# Mutating a minibinder against a fungal cytochrome b5 domain protein

A tryptophan, the only one in the target sequence, sat on a helix at the binding site, with acidic residues along the same helix and a serine- and arginine-bearing loop nearby. The target was a cytochrome b5 heme-binding domain-containing protein from Aspergillaceae, and the binder was a 94-residue minibinder. All structures and effects described here came from computer models, and none was checked by experiment.

Target sequence: MPTPNNNLDPPRYDPISFEELTQSDGSHPNRPILVAIKGVVFDVSSNPAFAPGGCYHVFAGKDASHAMACSSRNPKDCTAECHDIGDAEQTILDEWFECYRRKYNIVGTVMEGDQDEREDADTEDIF

Starting binder: GIGEEVKRFLRERGLEVEYSEREVEAEGRPYTLHIMRSKKKNRALIVAEREGEPPYLILAALHRADAAIEKFKEAPETVMIPFDSLEEALEMFA

Predicted starting complex, target first:
Amino acid sequence: MPTPNNNLDPPRYDPISFEELTQSDGSHPNRPILVAIKGVVFDVSSNPAFAPGGCYHVFAGKDASHAMACSSRNPKDCTAECHDIGDAEQTILDEWFECYRRKYNIVGTVMEGDQDEREDADTEDIF
Amino acid sequence: GIGEEVKRFLRERGLEVEYSEREVEAEGRPYTLHIMRSKKKNRALIVAEREGEPPYLILAALHRADAAIEKFKEAPETVMIPFDSLEEALEMFA
């Protein structure tokens, strides 16, 4: 399918916070442009279509999993939540993931970042 | 053109697909849609062709194909999934 990029770095799977992902949307000249697919973060900076004004800029700094499964570039579909997709959509998403894996460096994984503890217990607990 | 290239690809690969063409407008501009539906792979590829422009290349699950066509007609920028070429799209569809 896509031509493999033999110049890719070895994949990195270090945690990347959701905040770091969302900041990497092409609006900061000193940051890469990042896209998350199936929890894996790709550096898509080499492709100008993801830069501001590009046709894929909607995915920049976002999780594109649901959007890719559903063939959508609607910003509201740029989410990791894929509860409403069936096997056909999942297969398409998996193929997009493999396409990206062959084209772009993997630079981390999206951290399900939560603070370590629930410091703020629900105050609505009532006997 | 694109119709012949698509049909050649389907024939050379022995793919059993339902092929059709439709004329539609999107944002006031006419397009010819080349629509491939595969029950076996449960997917559709829609190639929206207009003279002088690169084609739109839309890969979708089969049950979403009609909705993708309607969204293309309403807002083509919201449904396209980019491929580098028609060949890349055909290979992923197959």
């Amino acid at each position: 399918m896509p031509t493999p990029n033999n110049n890719l770095d070895p994949p990195r799977y270090d945690p990347i916070s959701f905040e770091e992902l969302t900041q990497s949307d092409g609006s900061h000249p000193n940051r890469p442009i990042l896209v998350a697919i199936k929890g894996v973060v790709f550096d898509v900076s080499s492709n100008p279509a993801f830069a501001p004004g590009g046709c894929y800029h909607v995915f920049a700094g976002k999780d594109a999993s649901h959007a890719m499964a559903c063939s959508s570039r609607n910003p509201k579909d740029c989410t990791a939540e894929c509860h409403d997709i069936g096997d056909a959509e999942q297969t398409i998403l998996d193929e997009w993931f493999e396409c990206y894996r062959r084209k772009y460096n993997i630079v981390g994984t999206v951290m399900e970042g939560d603070q370590d503890e629930r410091e703020d217990a629900d105050t609505e607990d009532i006997f | 053109g694109i119709g012949e290239e698509v049909k050649r690809f389907l024939r050379e690969r022995g793919l059993e697909v339902e092929y059709s063409e439709r004329e539609v407008e999107a944002e006031g501009r006419p397009y010819t849609l080349h629509i491939m539906r595969s029950k076996k792979k449960n997917r559709a590829l829609i190639v929206a062709e207009r003279e002088g422009e690169p084609p739109y290349l839309i890969l979708a699950a089969l049950h979403r194909a009609d909705a993708a066509i309607e969204k293309f007609k309403e807002a083509p920028e919201t449904v396209m999934i980019p491929f580098d070429s028609l060949e890349e799209a055909l290979e992923m569809f197959a």

Each variant was made from the current lead, meaning the best design up to that point, and ranked against it. Mutations always refer to the binder.

## Strand 4, helix 3 and the loop facing Arg73

A61I enlarged an alanine on binder strand 4 that rested against the target's Ala88 and Glu89. The mutation was predicted to be strongly deleterious, and the starting design remained the current lead. The variant could not be placed reliably on the target. An alanine lying against a helix often marks a close approach, so the branched isoleucine probably had too little room.

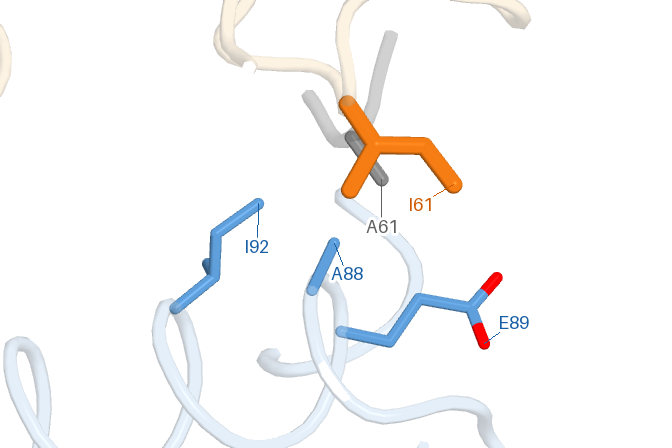
Close-up of A61I, with the old side chain in gray, the new one in orange and target residues Ala88, Glu89 and Ile92 in blue. Dashes in these pictures mark polar contacts in a single prediction; the text counts only contacts that most of the models share.

E77S changed a binder loop glutamate whose backbone hydrogen-bonded to target Arg73. The predicted effect was neutral, and the mutation was not kept. Serine preserved that bond, and binder Pro82 gained a contact with target Trp96. Because the bond came from the main chain, it presumably had little need of the acidic side chain.

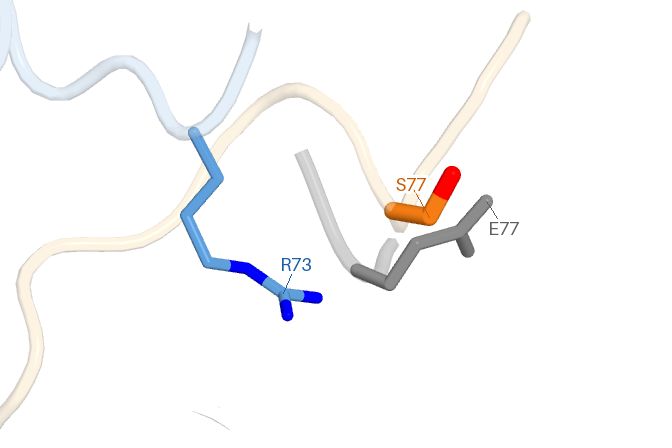
E77S is shown beside target Arg73.

E91I put a hydrophobic residue on binder helix 3, in place of a glutamate with no consistent target contact. This too was predicted to be neutral, leaving the current lead unchanged. Isoleucine found no lasting partner either, which suggested that its nonpolar surface had nothing on the target to bury itself against.

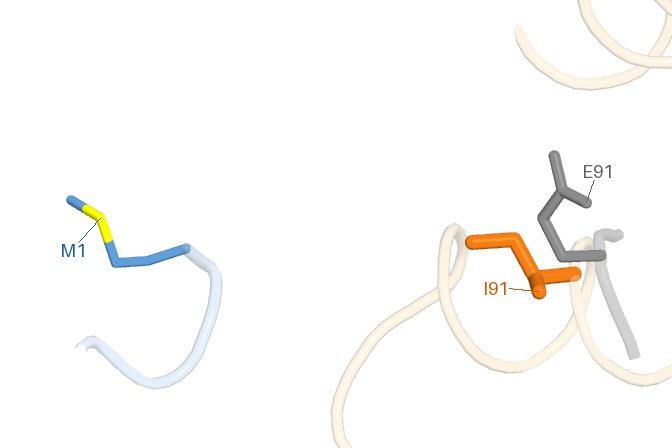
E91I is shown with target Met1.

T78Y introduced an aromatic ring into the binder loop, where threonine made a main-chain hydrogen bond to the main chain of target Arg73. The prediction was neutral, so threonine stayed. Tyrosine retained the bond and also leaned on target Asn74, but that contact with a polar loop residue apparently added little.

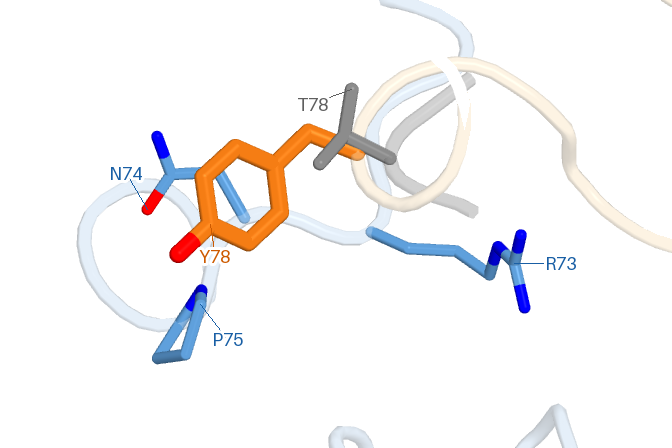
T78Y appears with target Arg73, Asn74 and Pro75.

T78S removed a methyl group from the same threonine, the backbone partner of target Arg73. It was likewise predicted to be neutral and was not carried forward. The backbone bond survived, and binder Glu77 formed a salt bridge with Arg73, while binder Met80 and Ile81 lost their packing against target Arg73 and Ser71, respectively. These shifts may have offset one another, or may simply have mattered little.

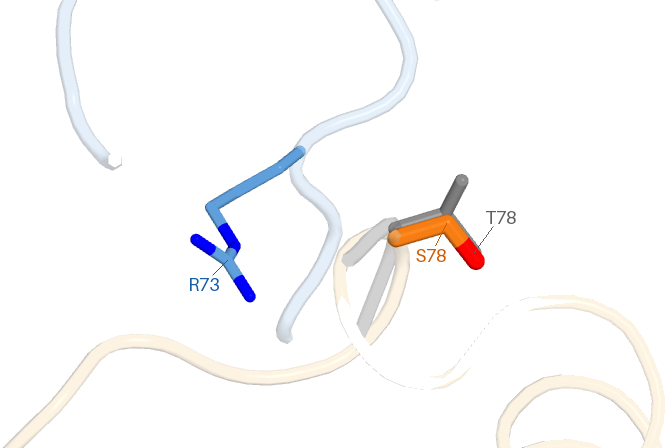
T78S is drawn next to target Arg73.

## Around the target's Glu89

R64H replaced an arginine on binder helix 2 that lay against target Glu89 and formed a salt bridge with it. Histidine was predicted to be deleterious, and arginine was retained. No dependable bound arrangement emerged for the variant. Histidine is shorter and mostly uncharged at neutral pH, so it likely lacked both the reach and the charge to pair with the glutamate.

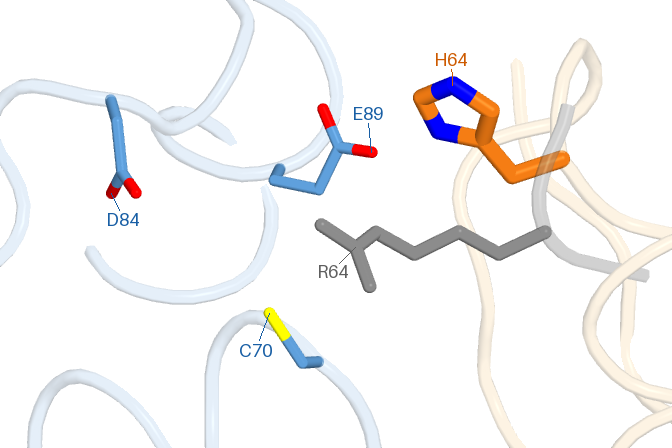
R64H is shown with target Cys70, Asp84 and Glu89.

A61R placed a long, positive side chain where the binder's alanine met target Ala88 and Glu89. The prediction was strongly deleterious, and the variant was dropped. Its position on the target was too uncertain to assign contacts. Arginine beside a glutamate can look attractive on charge alone, but a salt bridge also needs space, which this spot seemed to lack.

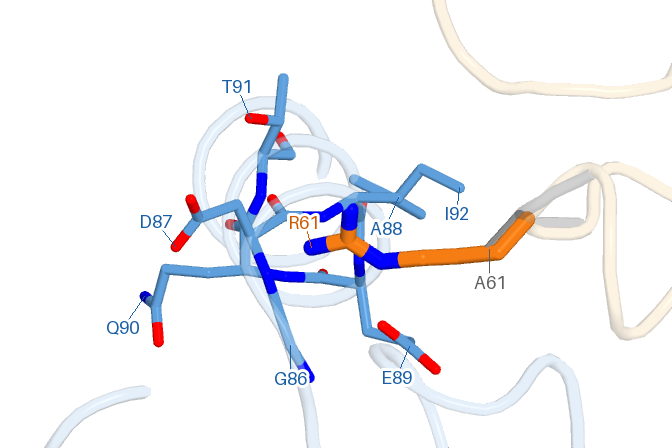
The A61R variant is laid onto the earlier design's pose, with the target stretch from Gly86 to Ile92 drawn.

A61D tried a short, negative side chain in place of that alanine against target Ala88 and Glu89. It was also predicted to be strongly deleterious, so the current lead stood. Again the model settled on no trustworthy complex. Repulsion from Glu89 and the cost of stripping water from a carboxylate may have added to the crowding.

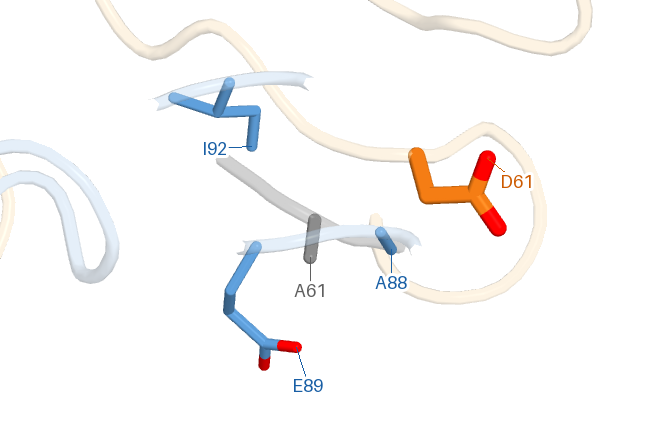
A61D is shown among target Ala88, Glu89 and Ile92.

A61M exchanged the alanine's small contact with target Ala88 and Glu89 for a flexible, uncharged side chain. A strongly deleterious effect was predicted once more, and Ala61 stayed. The binding geometry was again unresolved. Branched, positive, negative and flexible replacements had all fared badly, and all were larger than alanine, making size the simplest shared explanation.

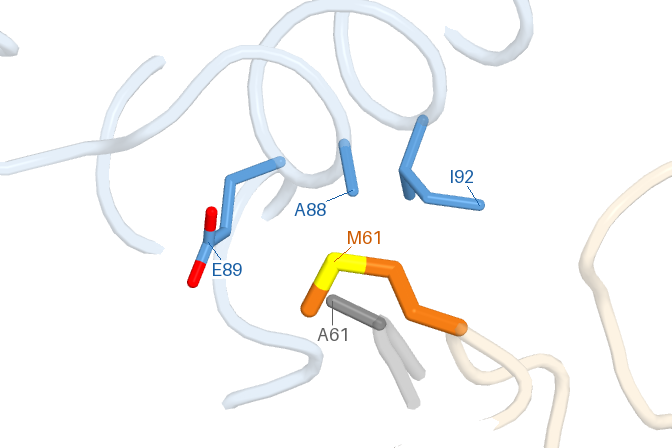
A61M appears with target Ala88, Glu89 and Ile92.

## The Ser71 loop, Ile92 and the periphery

L59E put a charge on binder strand 4, at a leucine whose backbone hydrogen-bonded to target Ser71. The mutation was predicted to be strongly deleterious and was discarded. The variant had no reliable placement on the target. A backbone bond alone did not explain this sensitivity, since glutamate offers the same main-chain groups. The leucine lay near target Ile92, however, so a charge may have been poorly suited to those nonpolar surroundings, or may have disturbed the binder's own packing.

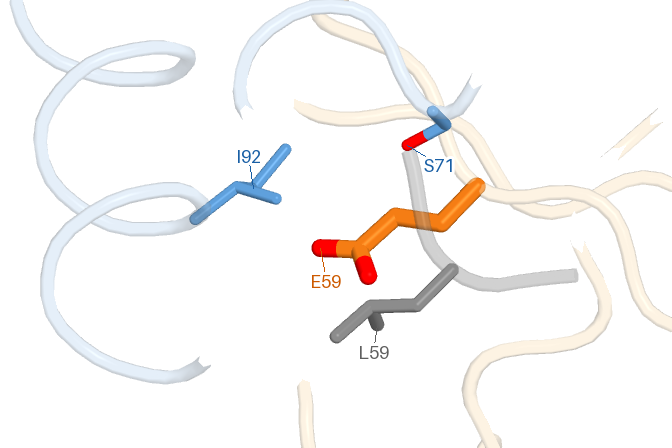
L59E is drawn with target Ser71 and Ile92.

T78Q gave a longer polar side chain to the binder loop residue that paired with the backbone of target Arg73. Glutamine was predicted to be neutral and was not adopted. The same main-chain bond remained. With tyrosine, serine and glutamine all tolerated, this position appeared to contribute mainly through its backbone.

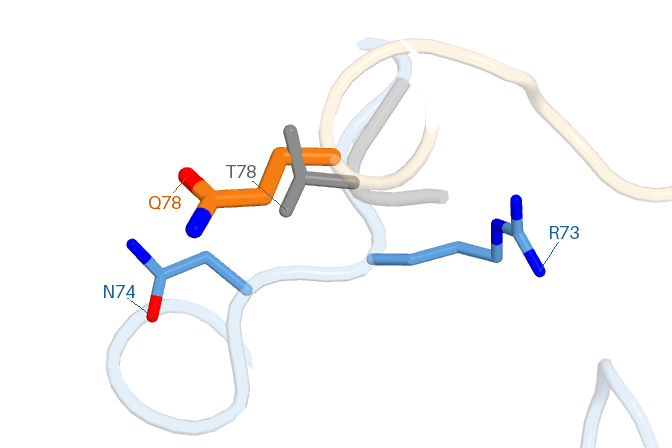
T78Q is shown beside target Arg73 and Asn74.

L15I swapped a leucine for its isomer in a binder loop that made no steady contact with the target. The change came out neutral in the prediction, and the current lead was kept. Isoleucine also stayed clear of the target, so this conservative exchange probably had little means of affecting the interface.

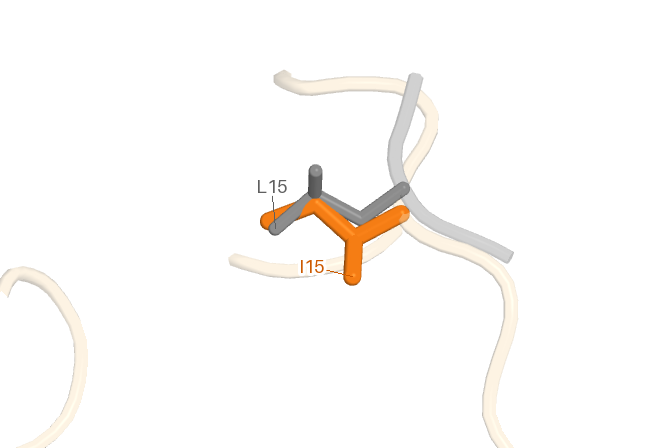
L15I is shown alone, as no target residue is close enough to be drawn.

A60T added a hydroxyl and a methyl group to a strand 4 alanine that only grazed target Ser71 and Ile92. It was predicted to be beneficial, and this variant became the current lead. Threonine brushed the same residues just as lightly, so the contacts did not explain the gain. One possibility was that threonine, whose branched side chain favors β-strands, steadied the segment carrying binder Leu59 and Ala61.

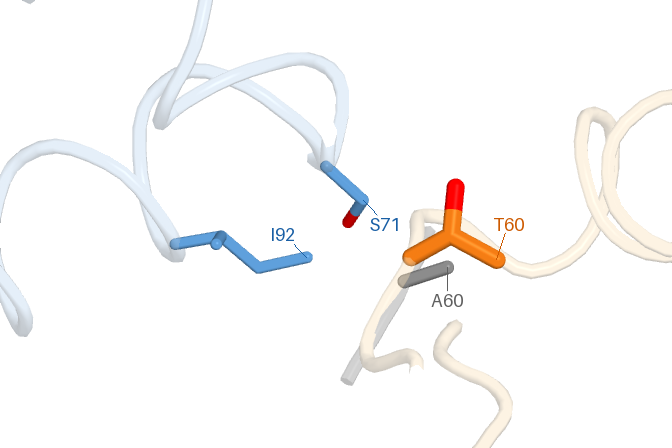
A60T appears with target Ser71 and Ile92.

R43K, made with A60T in place, altered an arginine on binder strand 3 that formed a salt bridge with target Glu95. The outcome was predicted to be neutral, so Arg43 stayed. Lysine kept the salt bridge and rested against target Ile92, while binder Met80 lost its packing against target Arg73. Either long, positive side chain seemed able to serve Glu95.

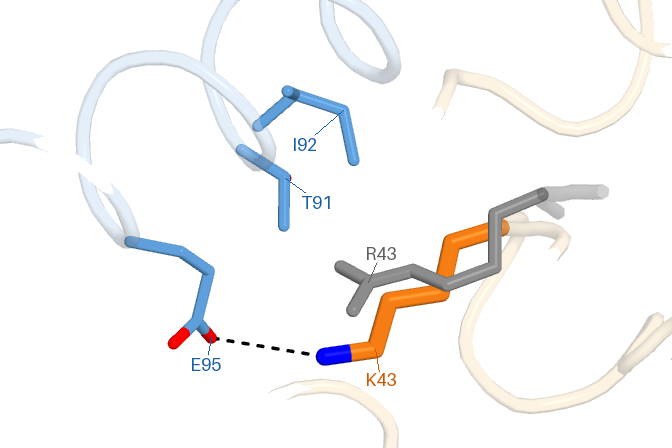
R43K is shown with target Thr91, Ile92 and Glu95.

## Between the target's Ser71, Tyr56 and Trp96

I81S put a small polar residue in place of a binder loop isoleucine that nestled against target Met68, Ser71 and Trp96. The mutation was predicted to be strongly beneficial, making A60T/I81S the current lead. Of those packing contacts, serine kept only the one with Trp96. Next door, binder Met80 gave up its backbone hydrogen bond to target Arg73 and paired instead with the backbone of Ser71, while binder Met92 gained a contact with target Cys99. The isoleucine had plausibly acted as a wedge, touching several residues while keeping the loop from settling against the target.

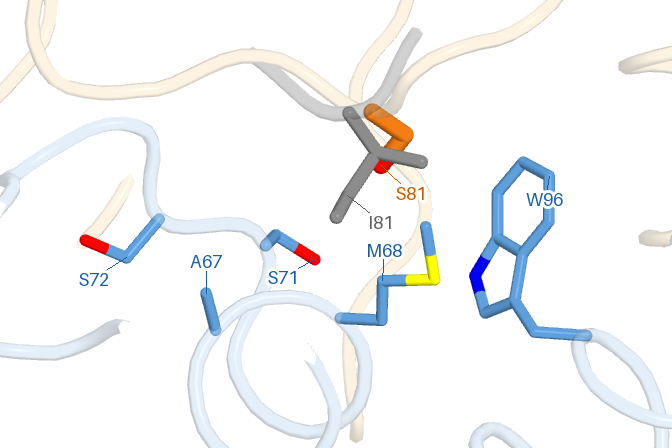
I81S is drawn among target Ala67, Met68, Ser71, Ser72 and Trp96.

M80G removed the neighboring side chain, which in the current lead lay against target Cys55, Tyr56 and Arg73 while its backbone paired with Ser71. A beneficial effect was predicted, and the mutation was carried forward. Glycine lost the packing but held the bond to Ser71. New hydrogen bonds ran from the backbone of binder Val79 to target Arg73 and from that of binder Ser81 to target Tyr56. Meanwhile, binder Leu59 lost its bond to Ser71, and binder Met92 its contact with Cys99. Glycine's small size and conformational freedom may have let the loop fit more closely, outweighing those losses.

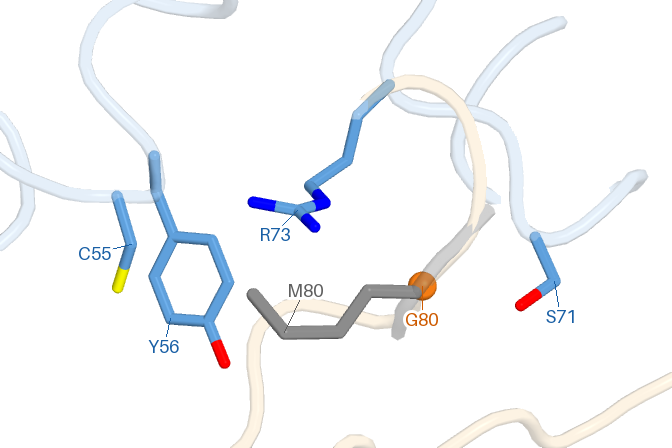
M80G is shown with target Cys55, Tyr56, Ser71 and Arg73.

## The interface as a whole

The best design overall was A60T/M80G/I81S. It ranked far above the start, and its interface was predicted with confidence.

Final binder: GIGEEVKRFLRERGLEVEYSEREVEAEGRPYTLHIMRSKKKNRALIVAEREGEPPYLILTALHRADAAIEKFKEAPETVGSPFDSLEEALEMFA

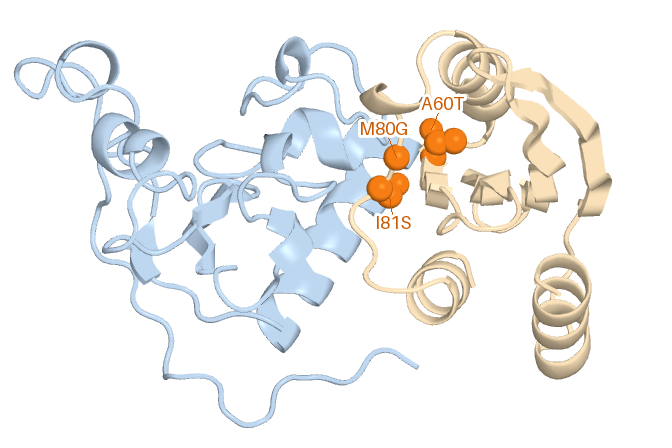
The whole final complex is shown with the target in pale blue, the binder in pale orange and the side chains that differ from the start as orange spheres.

Along the target helix running through Ala88, Glu89 and Glu95, the predictions favored a close fit flanked by positive charges. Binder position 61 was best left as alanine, and position 59 as leucine, which lay against target Ile92 in the final model. Threonine was preferred to alanine between them. Target Glu89 was met by binder Arg64 and His63, and target Glu95 by either arginine or lysine at position 43.

Along the target's Ser71 and Arg73, the predictions favored main-chain hydrogen bonds from the binder loop, with small residues at positions 80 and 81. In the final model, Gly80 paired with the backbone of Ser71, while Ser81 hydrogen-bonded to Ser71 and Tyr56 and touched Trp96. Binder Pro82, Phe83 and Met92 supplied nonpolar packing around that tryptophan, and binder Asp84 and Glu88 formed salt bridges with target Lys103. Those positions, like His63, were never mutated, so their roles rested on modelled contacts alone.

The substitutions tried at binder positions 15, 77, 78 and 91 made little difference. What the predictions argued against was a residue larger than alanine at 61, a negative charge at 59, histidine in place of the arginine at 64, and bulky side chains at 80 and 81, where the target appeared to prefer access to the binder's backbone.